# Editing a nanobody against a Pseudoduganella PEP-CTERM protein

The target is a PEP-CTERM protein-sorting domain-containing protein from Pseudoduganella.

Target sequence: MKLFSKLAAAAVCALAASTASADFLDSHISFHNDVIYHSFILEQSGGLTAWTDSYGLDPADPANFDPIVSLWREGVLVASNDDNDSIRPGEQGIYDAGFIAYGLTPGSYLFTISAYDNFALGTTLGAGFLRDGETPIVLANWCEPAGVCNPGEFVRLNWAVTPVPEPTTWAMLAAGLALAGAAARRRRG

Starting nanobody: EVQLLESGGGEVQPGGSLRLSCAASGFTLSRYLMSWYRQAPGKQREWVSVITKAGSIKYAESVKGRFTISRDNAKNTLYLQMSSLRAEDTAVYYCVRTDYSPPYVVDEPFEYWGQGTLVTVKP

In silico complex, binder last:
Amino acid sequence: MKLFSKLAAAAVCALAASTASADFLDSHISFHNDVIYHSFILEQSGGLTAWTDSYGLDPADPANFDPIVSLWREGVLVASNDDNDSIRPGEQGIYDAGFIAYGLTPGSYLFTISAYDNFALGTTLGAGFLRDGETPIVLANWCEPAGVCNPGEFVRLNWAVTPVPEPTTWAMLAAGLALAGAAARRRRG
Amino acid sequence: EVQLLESGGGEVQPGGSLRLSCAASGFTLSRYLMSWYRQAPGKQREWVSVITKAGSIKYAESVKGRFTISRDNAKNTLYLQMSSLRAEDTAVYYCVRTDYSPPYVVDEPFEYWGQGTLVTVKP
Repeated sequence: MKLFSKLAAAAVCALAASTASADFLDSHISFHNDVIYHSFILEQSGGLTAWTDSYGLDPADPANFDPIVSLWREGVLVASNDDNDSIRPGEQGIYDAGFIAYGLTPGSYLFTISAYDNFALGTTLGAGFLRDGETPIVLANWCEPAGVCNPGEFVRLNWAVTPVPEPTTWAMLAAGLALAGAAARRRRG
Repeated sequence: EVQLLESGGGEVQPGGSLRLSCAASGFTLSRYLMSWYRQAPGKQREWVSVITKAGSIKYAESVKGRFTISRDNAKNTLYLQMSSLRAEDTAVYYCVRTDYSPPYVVDEPFEYWGQGTLVTVKP
């Protein structure tokens, strides 16, 4: 009885405690108008925190290009940011990107990453990006608008998801507790 | 509160010119991506032109060489200078602000749209 009750309570706590996950993408662009595309599957409803940490901490001598990060669902914009050093203070440079998106539903999501100021032209992915159609310029020969020349090619995008448990998961946990209690009573019986 | 107030629409002969204005209030216009869109009768909204925070400009192919986007930061006003106007340019023209900068993306609209101003190019 006591052992099964402790195991059921620990199982409930362990399931609740296993709700978050983190991941990252290391990538690069070669040309000023390149766009990086990275898809992932969100398994459960929840929130997503995304941030880059590759720009560099010294604004007078940044390491890499100034990123714009967007999140898309079925070609529709969910979240976007070009400047946010507040997600991981002290680890992000002033022009690193970051955002927190809430209320995401399960399914396939797409990150896009581009160099400033190659913004998406609208809230649908099919609208394209500002610098689509330009003759590609290697970063070694290019200056960011209102920024530095010859930026580095590297970017790191980090993200962490915080799922909200499904109602079926709570029903299965309740059924498991009931079965454990019934099994313990039969043993004593 | 964010407001975008378009003006300058009207009737014009083919080949004529008009200048549209979009007076912005509640925000500093030069800190945002600003666009013009249009919607002809019975058609979907169509992107026309954009100017970014940094001043980069792009035009739809259908208006390139005839339309010029600009802004006056002292007046907090966006402009669309239209010339060599054609019948297919007849539409309601909209000023649009897009914000890709906020530190958190929750419940805030990415785009704010003006009320529009009608441009009619006579047949």

The target's site includes two strands, L77–N81 and G98–A101, and loop residues such as D82, Y116, D117, F119 and L130. The nanobody's CDR3 lies against the strands, while CDR1 and CDR2 meet the loops. Numbering is sequential along each chain and follows no antibody scheme.

All structures and outcomes here are computed predictions, unverified by experiment. Each variant is made from the incumbent, the best design so far, and compared with it.

## V105T

Q: What is the expected effect of V105T on binding?

A: It is expected to diminish binding. In CDR3, V105 rests against target A79, whereas threonine makes no lasting contact. The two are similar in size, so the hydroxyl probably suits this nonpolar spot poorly. The starting design remains the incumbent.

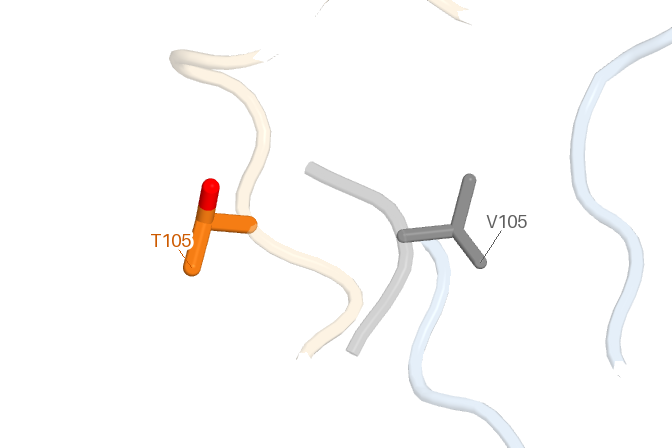
V105T, with the old binder overlaid on the new pose: old side chain gray, new orange, and no target residue (otherwise blue) near enough to draw. Here and below, any dashes link polar atoms that lie close in one sampled model; the text follows the consensus of the predictions, so the two can differ.

## L33V and S56T

Q: Do L33V and S56T make the nanobody bind better?

A: No, it is predicted to bind far worse. Binder L33 touches target F119, and binder S56 hydrogen-bonds to target D117 and R131. The variant cannot be placed reliably, so contacts cannot show which edit does the harm. Both are dropped.

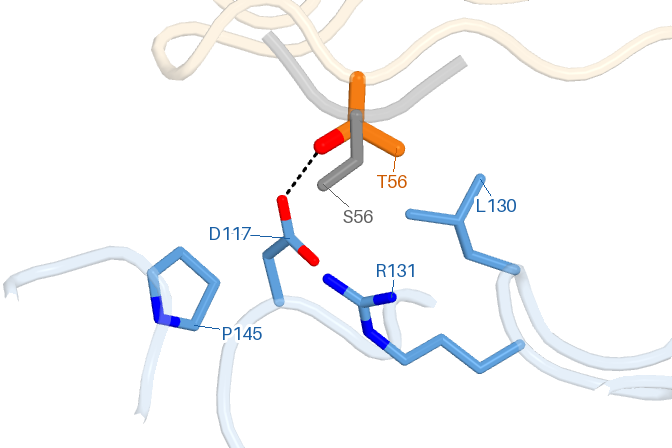
S56T beside target D117, L130, R131 and P145.

## Y100H and F110L

Q: Are Y100H and F110L likely to reinforce the interaction?

A: Yes, it is likely reinforced. Histidine keeps tyrosine's contact with target F119, loses L77, and adds hydrogen bonds to S80 and the N81 backbone. Leucine retains only L77 of the target's L77–A79 patch.

Elsewhere, binder K53 reaches target F119, and binder Y37 loses its bond to target L121. The new hydrogen bonds may outweigh the losses, but neither edit is tested alone. Both enter the incumbent.

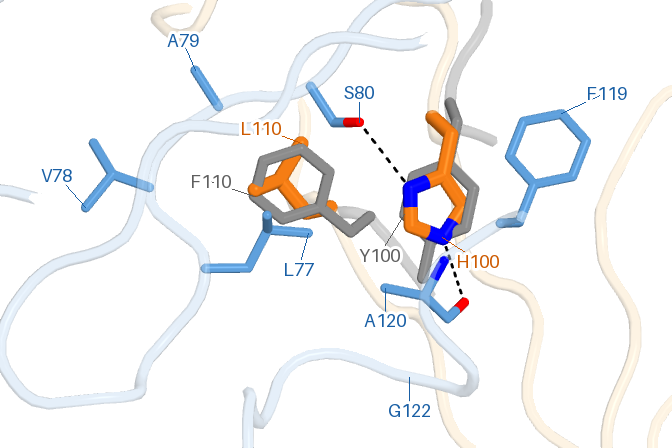
Y100H and F110L with target L77–S80, F119, A120 and G122.

## S101T

Q: How is S101T predicted to affect complex formation?

A: Complex formation is predicted to be disfavoured. Binder S101 hydrogen-bonds to target N81 and D82, which threonine only grazes, perhaps because its extra methyl prevents a close approach. Binder S56 also loses its bond to target R131, although binder K53 gains a salt bridge to target D83. Serine stays.

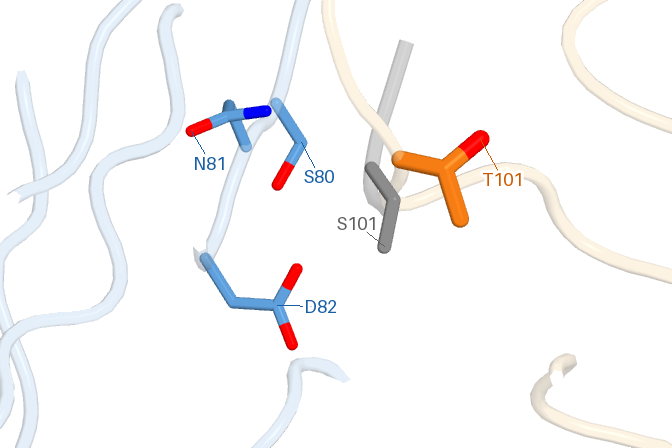
S101T beside target S80, N81 and D82.

## S56H

Q: Would S56H hurt the nanobody's grip?

A: Yes, predicted binding weakens sharply. No dependable pose emerges, but an imidazole ring may be too bulky where this CDR2 serine bonds to target D117 and R131. The incumbent stands.

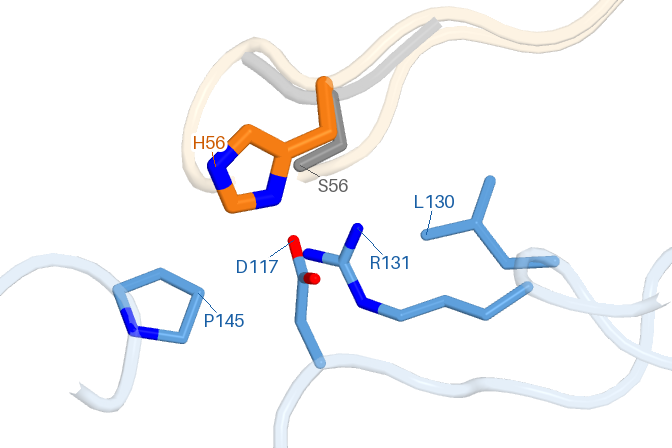
S56H overlaid on the earlier pose, near target D117, L130, R131 and P145.

## K58R and Y104V

Q: What effect are K58R and Y104V expected to have?

A: They are expected to diminish binding greatly. Arginine keeps lysine's hydrogen bonds to the target backbone at L130 and D132 but loses its packing against L121. Valine still touches target Y102 and trades packing against I100 for a backbone bond. Binder K53 also leaves target F119. Reduced nonpolar contact may explain the decline, and neither edit is kept.

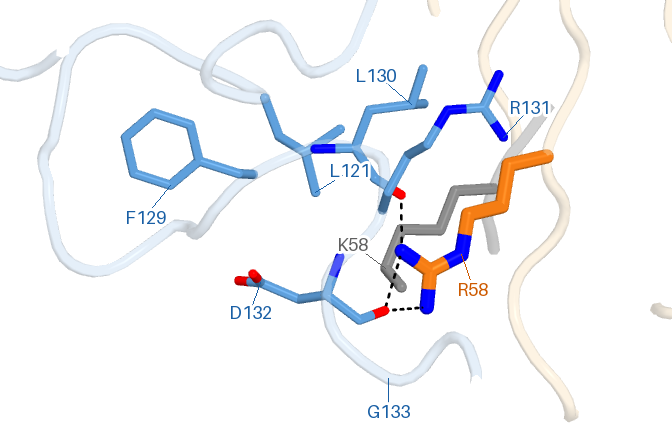
K58R with target L121 and F129–G133.

## V105W and E111N

Q: Do V105W and E111N improve binding?

A: No, modelled binding is much worse. Binder V105 meets target A79 and the I100 backbone, while binder E111 hydrogen-bonds to target T123. Tryptophan may crowd the strands, or asparagine may fall short, but the pose is too uncertain to tell. Both are discarded.

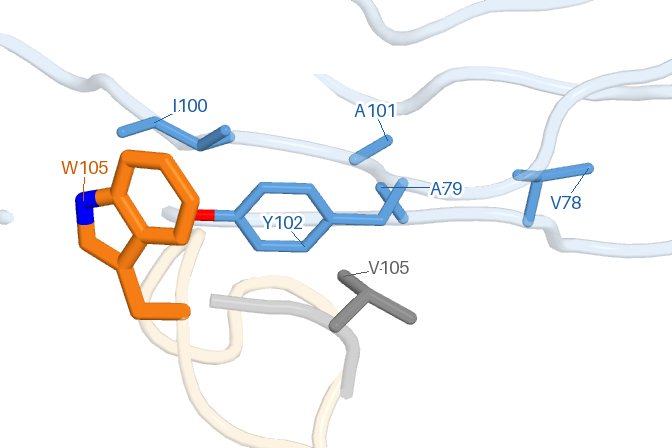
V105W overlaid on the earlier pose, near target V78, A79 and I100–Y102.

## L33F

Q: Is L33F likely to reinforce the interaction?

A: No, it is likely to undermine it severely. The CDR1 leucine sits against target F119, and with phenylalanine no convincing complex is found. An aromatic neighbour does not guarantee stacking, and there may be no room for another ring. Leucine stays.

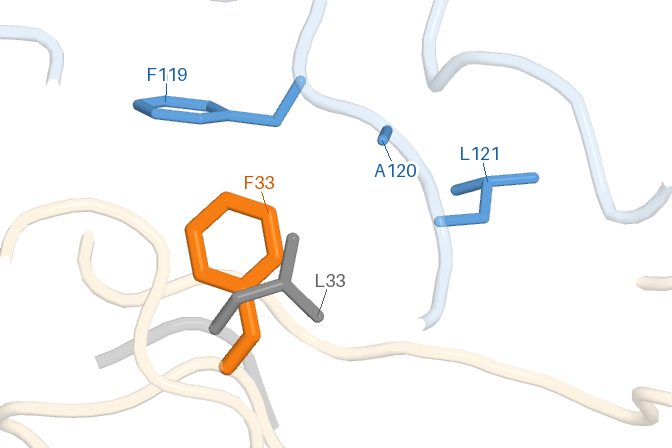
L33F beside target F119, A120 and L121.

## P102L

Q: What does P102L do to complex formation?

A: Complex formation is predicted to be favoured. Proline only skims the target, whereas leucine's backbone hydrogen-bonds to target N81. Removing the proline ring frees the main chain and restores its NH, so the benefit may come from the backbone. P102L joins the incumbent.

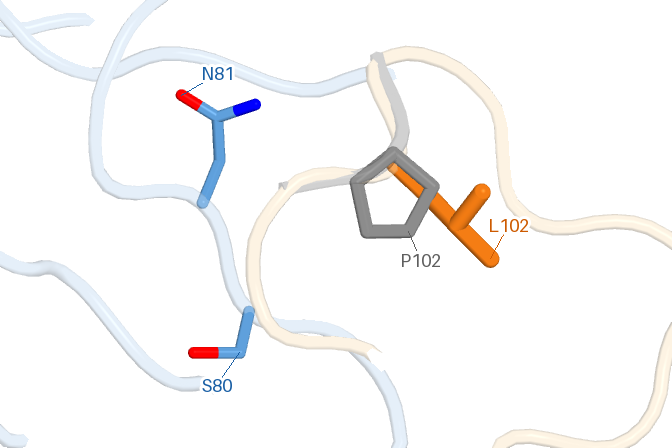
P102L beside target S80 and N81.

## S101G and L110V

Q: Would S101G and L110V loosen the nanobody's hold?

A: Yes, they are predicted to weaken it greatly. Glycine gives up serine's bonds to target N81 and D82, and valine reaches target L77 but no longer V78. Binder V105 also loses target A79 and Y102. Trimming these side chains may unsettle CDR3 more widely, and neither edit is retained.

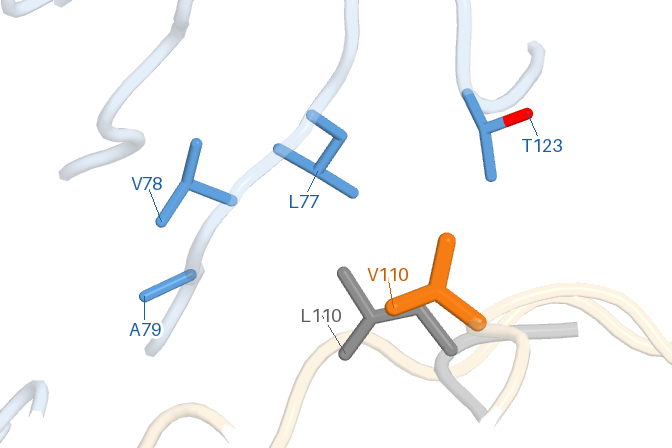
L110V with target L77, V78, A79 and T123.

## S56R and P103D

Q: How are S56R and P103D expected to change binding?

A: They are expected to reduce it sharply. In the incumbent, S56 bonds to target D117, and the backbone of binder P103 pairs with target I100. The variant has no trustworthy pose to explain the loss and is set aside.

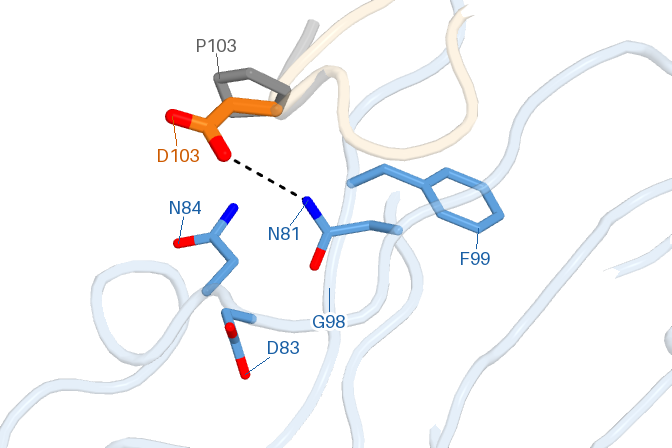
P103D near target N81, D83, N84, G98 and F99.

## V105F and E111Y

Q: Does the nanobody bind better with V105F and E111Y?

A: No, computed binding is far worse. The rings add contacts, phenylalanine with target S80 and F99, and tyrosine with target L77 and G122. However, binder position 105 loses its backbone bond to target Y102, and binder H100 and S101 lose theirs to target N81. The added bulk may lever CDR3 out of alignment. The incumbent is unchanged.

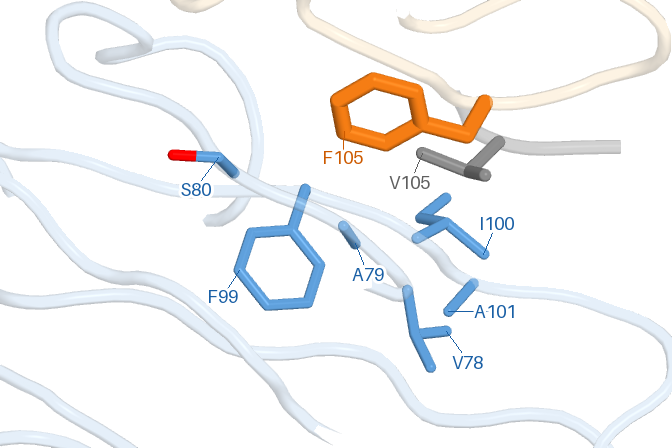
V105F among target V78–S80 and F99–A101.

## V105P and E111H

Q: Are V105P and E111H likely to strengthen the interaction?

A: No, it is likely much weakened, and the binding geometry is unresolved. Binder V105 pairs with the backbone of target I100 and Y102, and proline lacks the NH that such pairing uses. That is a plausible cause, though histidine could also disturb the bond to target T123. Both edits are dropped.

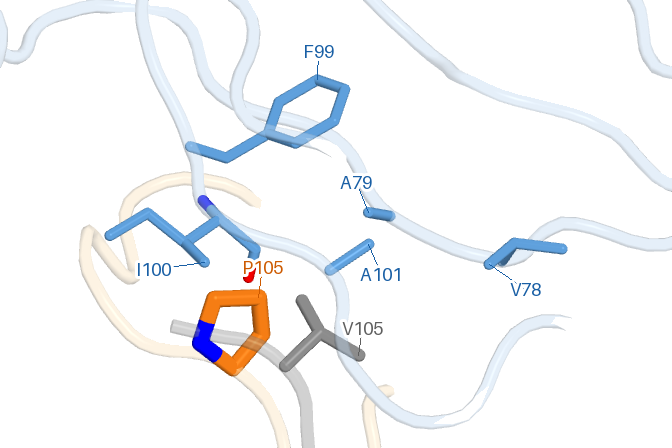
V105P near target V78, A79 and F99–A101.

## T98I and H100F

Q: What is the predicted outcome of T98I and H100F for the complex?

A: Its formation is predicted to be favoured. Isoleucine packs against target G122, which threonine only brushes. Phenylalanine gives up hydrogen bonds to target D82 and A120, but extends the packing from S80 and F119 to L77, A120 and G122.

Binder L102 gains a backbone bond to target S80, while binder Y104 leaves target Y102. Fuller nonpolar packing probably helps, though the credit cannot be divided. Both edits are carried forward.

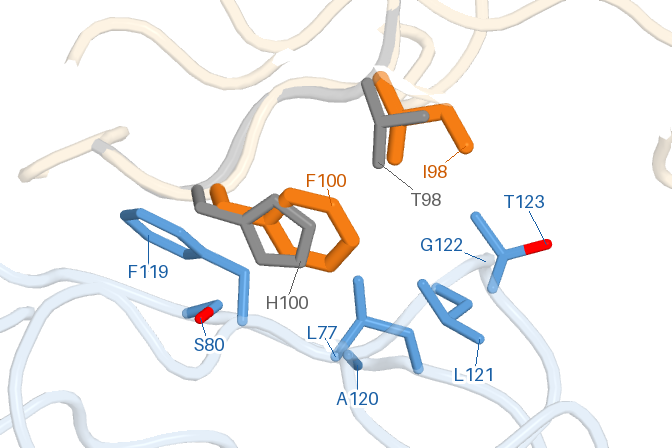
H100F and T98I with target L77, S80 and F119–T123.

## S56R

Q: Would S56R alone hurt the grip on the target?

A: Yes, a large loss of binding is predicted. Arginine might seem a natural partner for target D117, but the variant finds no reliable placement. Since threonine and histidine variants also fare badly, the position probably needs serine's small size. Serine is kept.

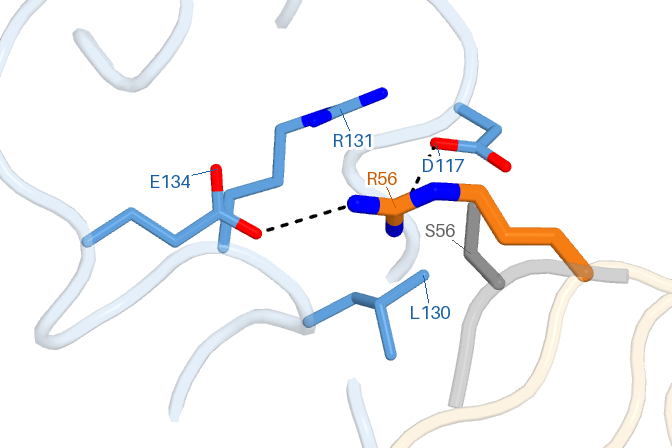
S56R beside target D117, L130, R131 and E134.

## S56R and Y104V

Q: What is expected when S56R is combined with Y104V?

A: Binding is expected to fall steeply. The original residues contact target D117 and I100 respectively, and the variant's pose is uncertain. S56R does similar damage alone, so this says little about Y104V. The incumbent stands.

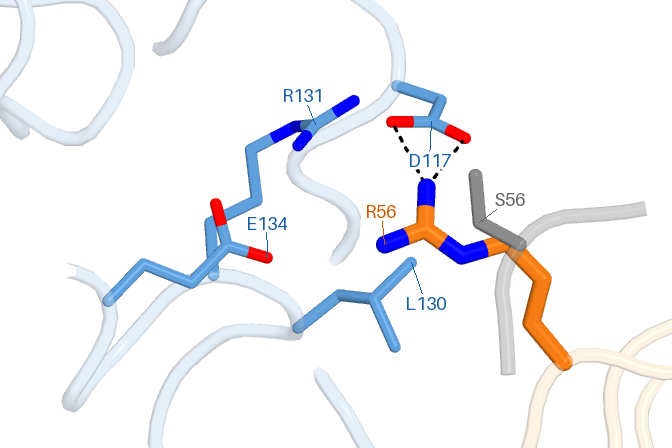
S56R with target D117, L130, R131 and E134.

## S56R and F100H

Q: Do S56R and F100H make binding better?

A: No, predicted binding is far worse. Arginine forms salt bridges with target D117 and E134 but sits near the target's positive R131. Binder T52 loses target D117, and binder L33 loses target F119, suggesting that arginine displaces its neighbours. Histidine adds hydrogen bonds but sheds packing against target L77 and G122. Neither edit is adopted.

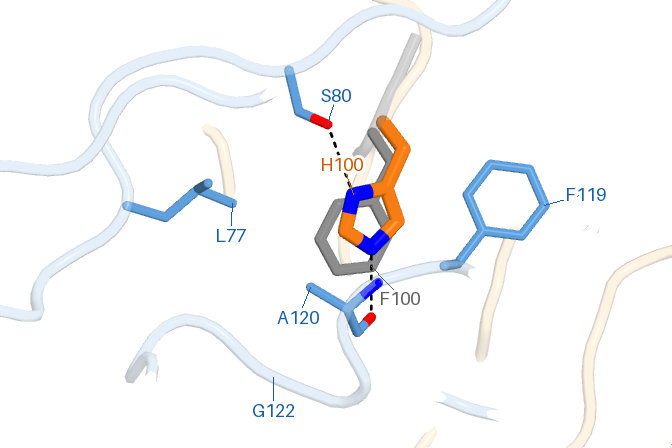
F100H among target L77, S80, F119, A120 and G122.

## P103H and Y104V

Q: Is the interaction likely to be reinforced by P103H and Y104V?

A: No, it is likely left about as it is. Histidine keeps the backbone bond to target I100 and adds contacts with D83 and N84, while valine packs against target Y102 instead of I100. Gains and losses may cancel, and the incumbent stays. Tolerance of Y104V here hints that K58R caused the earlier loss, though the designs differ elsewhere.

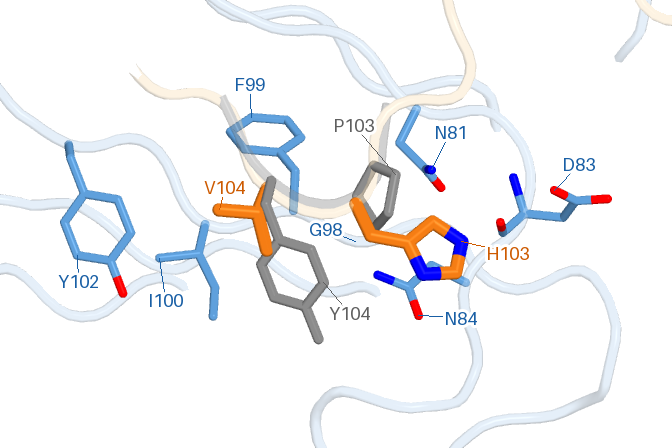
P103H and Y104V near target D83, N84, I100 and Y102.

## What this target wants from a binder

The best design carries T98I, Y100F, P102L and F110L, and is predicted to bind far better than the start, with a confidently modelled interface.

Final sequence: EVQLLESGGGEVQPGGSLRLSCAASGFTLSRYLMSWYRQAPGKQREWVSVITKAGSIKYAESVKGRFTISRDNAKNTLYLQMSSLRAEDTAVYYCVRIDFSLPYVVDEPLEYWGQGTLVTVKP

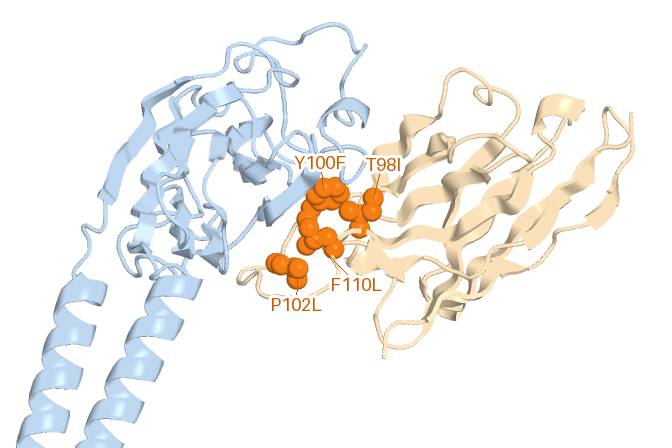
The final complex, with the target pale blue, the binder pale orange and side chains that differ from the start as orange spheres.

The predictions favour a CDR3 whose backbone, at positions 100–103 and 105, hydrogen-bonds along target S80, N81, I100 and Y102. Serine suits binder position 101, leucine outperforms proline at 102, and compact, nonpolar valine suits 105. Binder I98, F100 and L110 together cover target L77, V78, F119 and G122, while binder E111 bonds to target T123. Binder positions 103 and 104 appear more tolerant.

Outside CDR3, the predictions favour the original binder residues: L33 against target F119, small hydroxyl-bearing T52 and S56 at target D117, positive K53 opposite target D82, and K58 along target L121 and L130.

They disfavour enlarging binder position 56, putting a ring at 33, branching at 101 or adding polarity at 105. Bulk or proline at 105 also looks risky, though each is tested only alongside another edit. Extra contacts seem of little use when they cost the hydrogen bonds that hold the loops in place.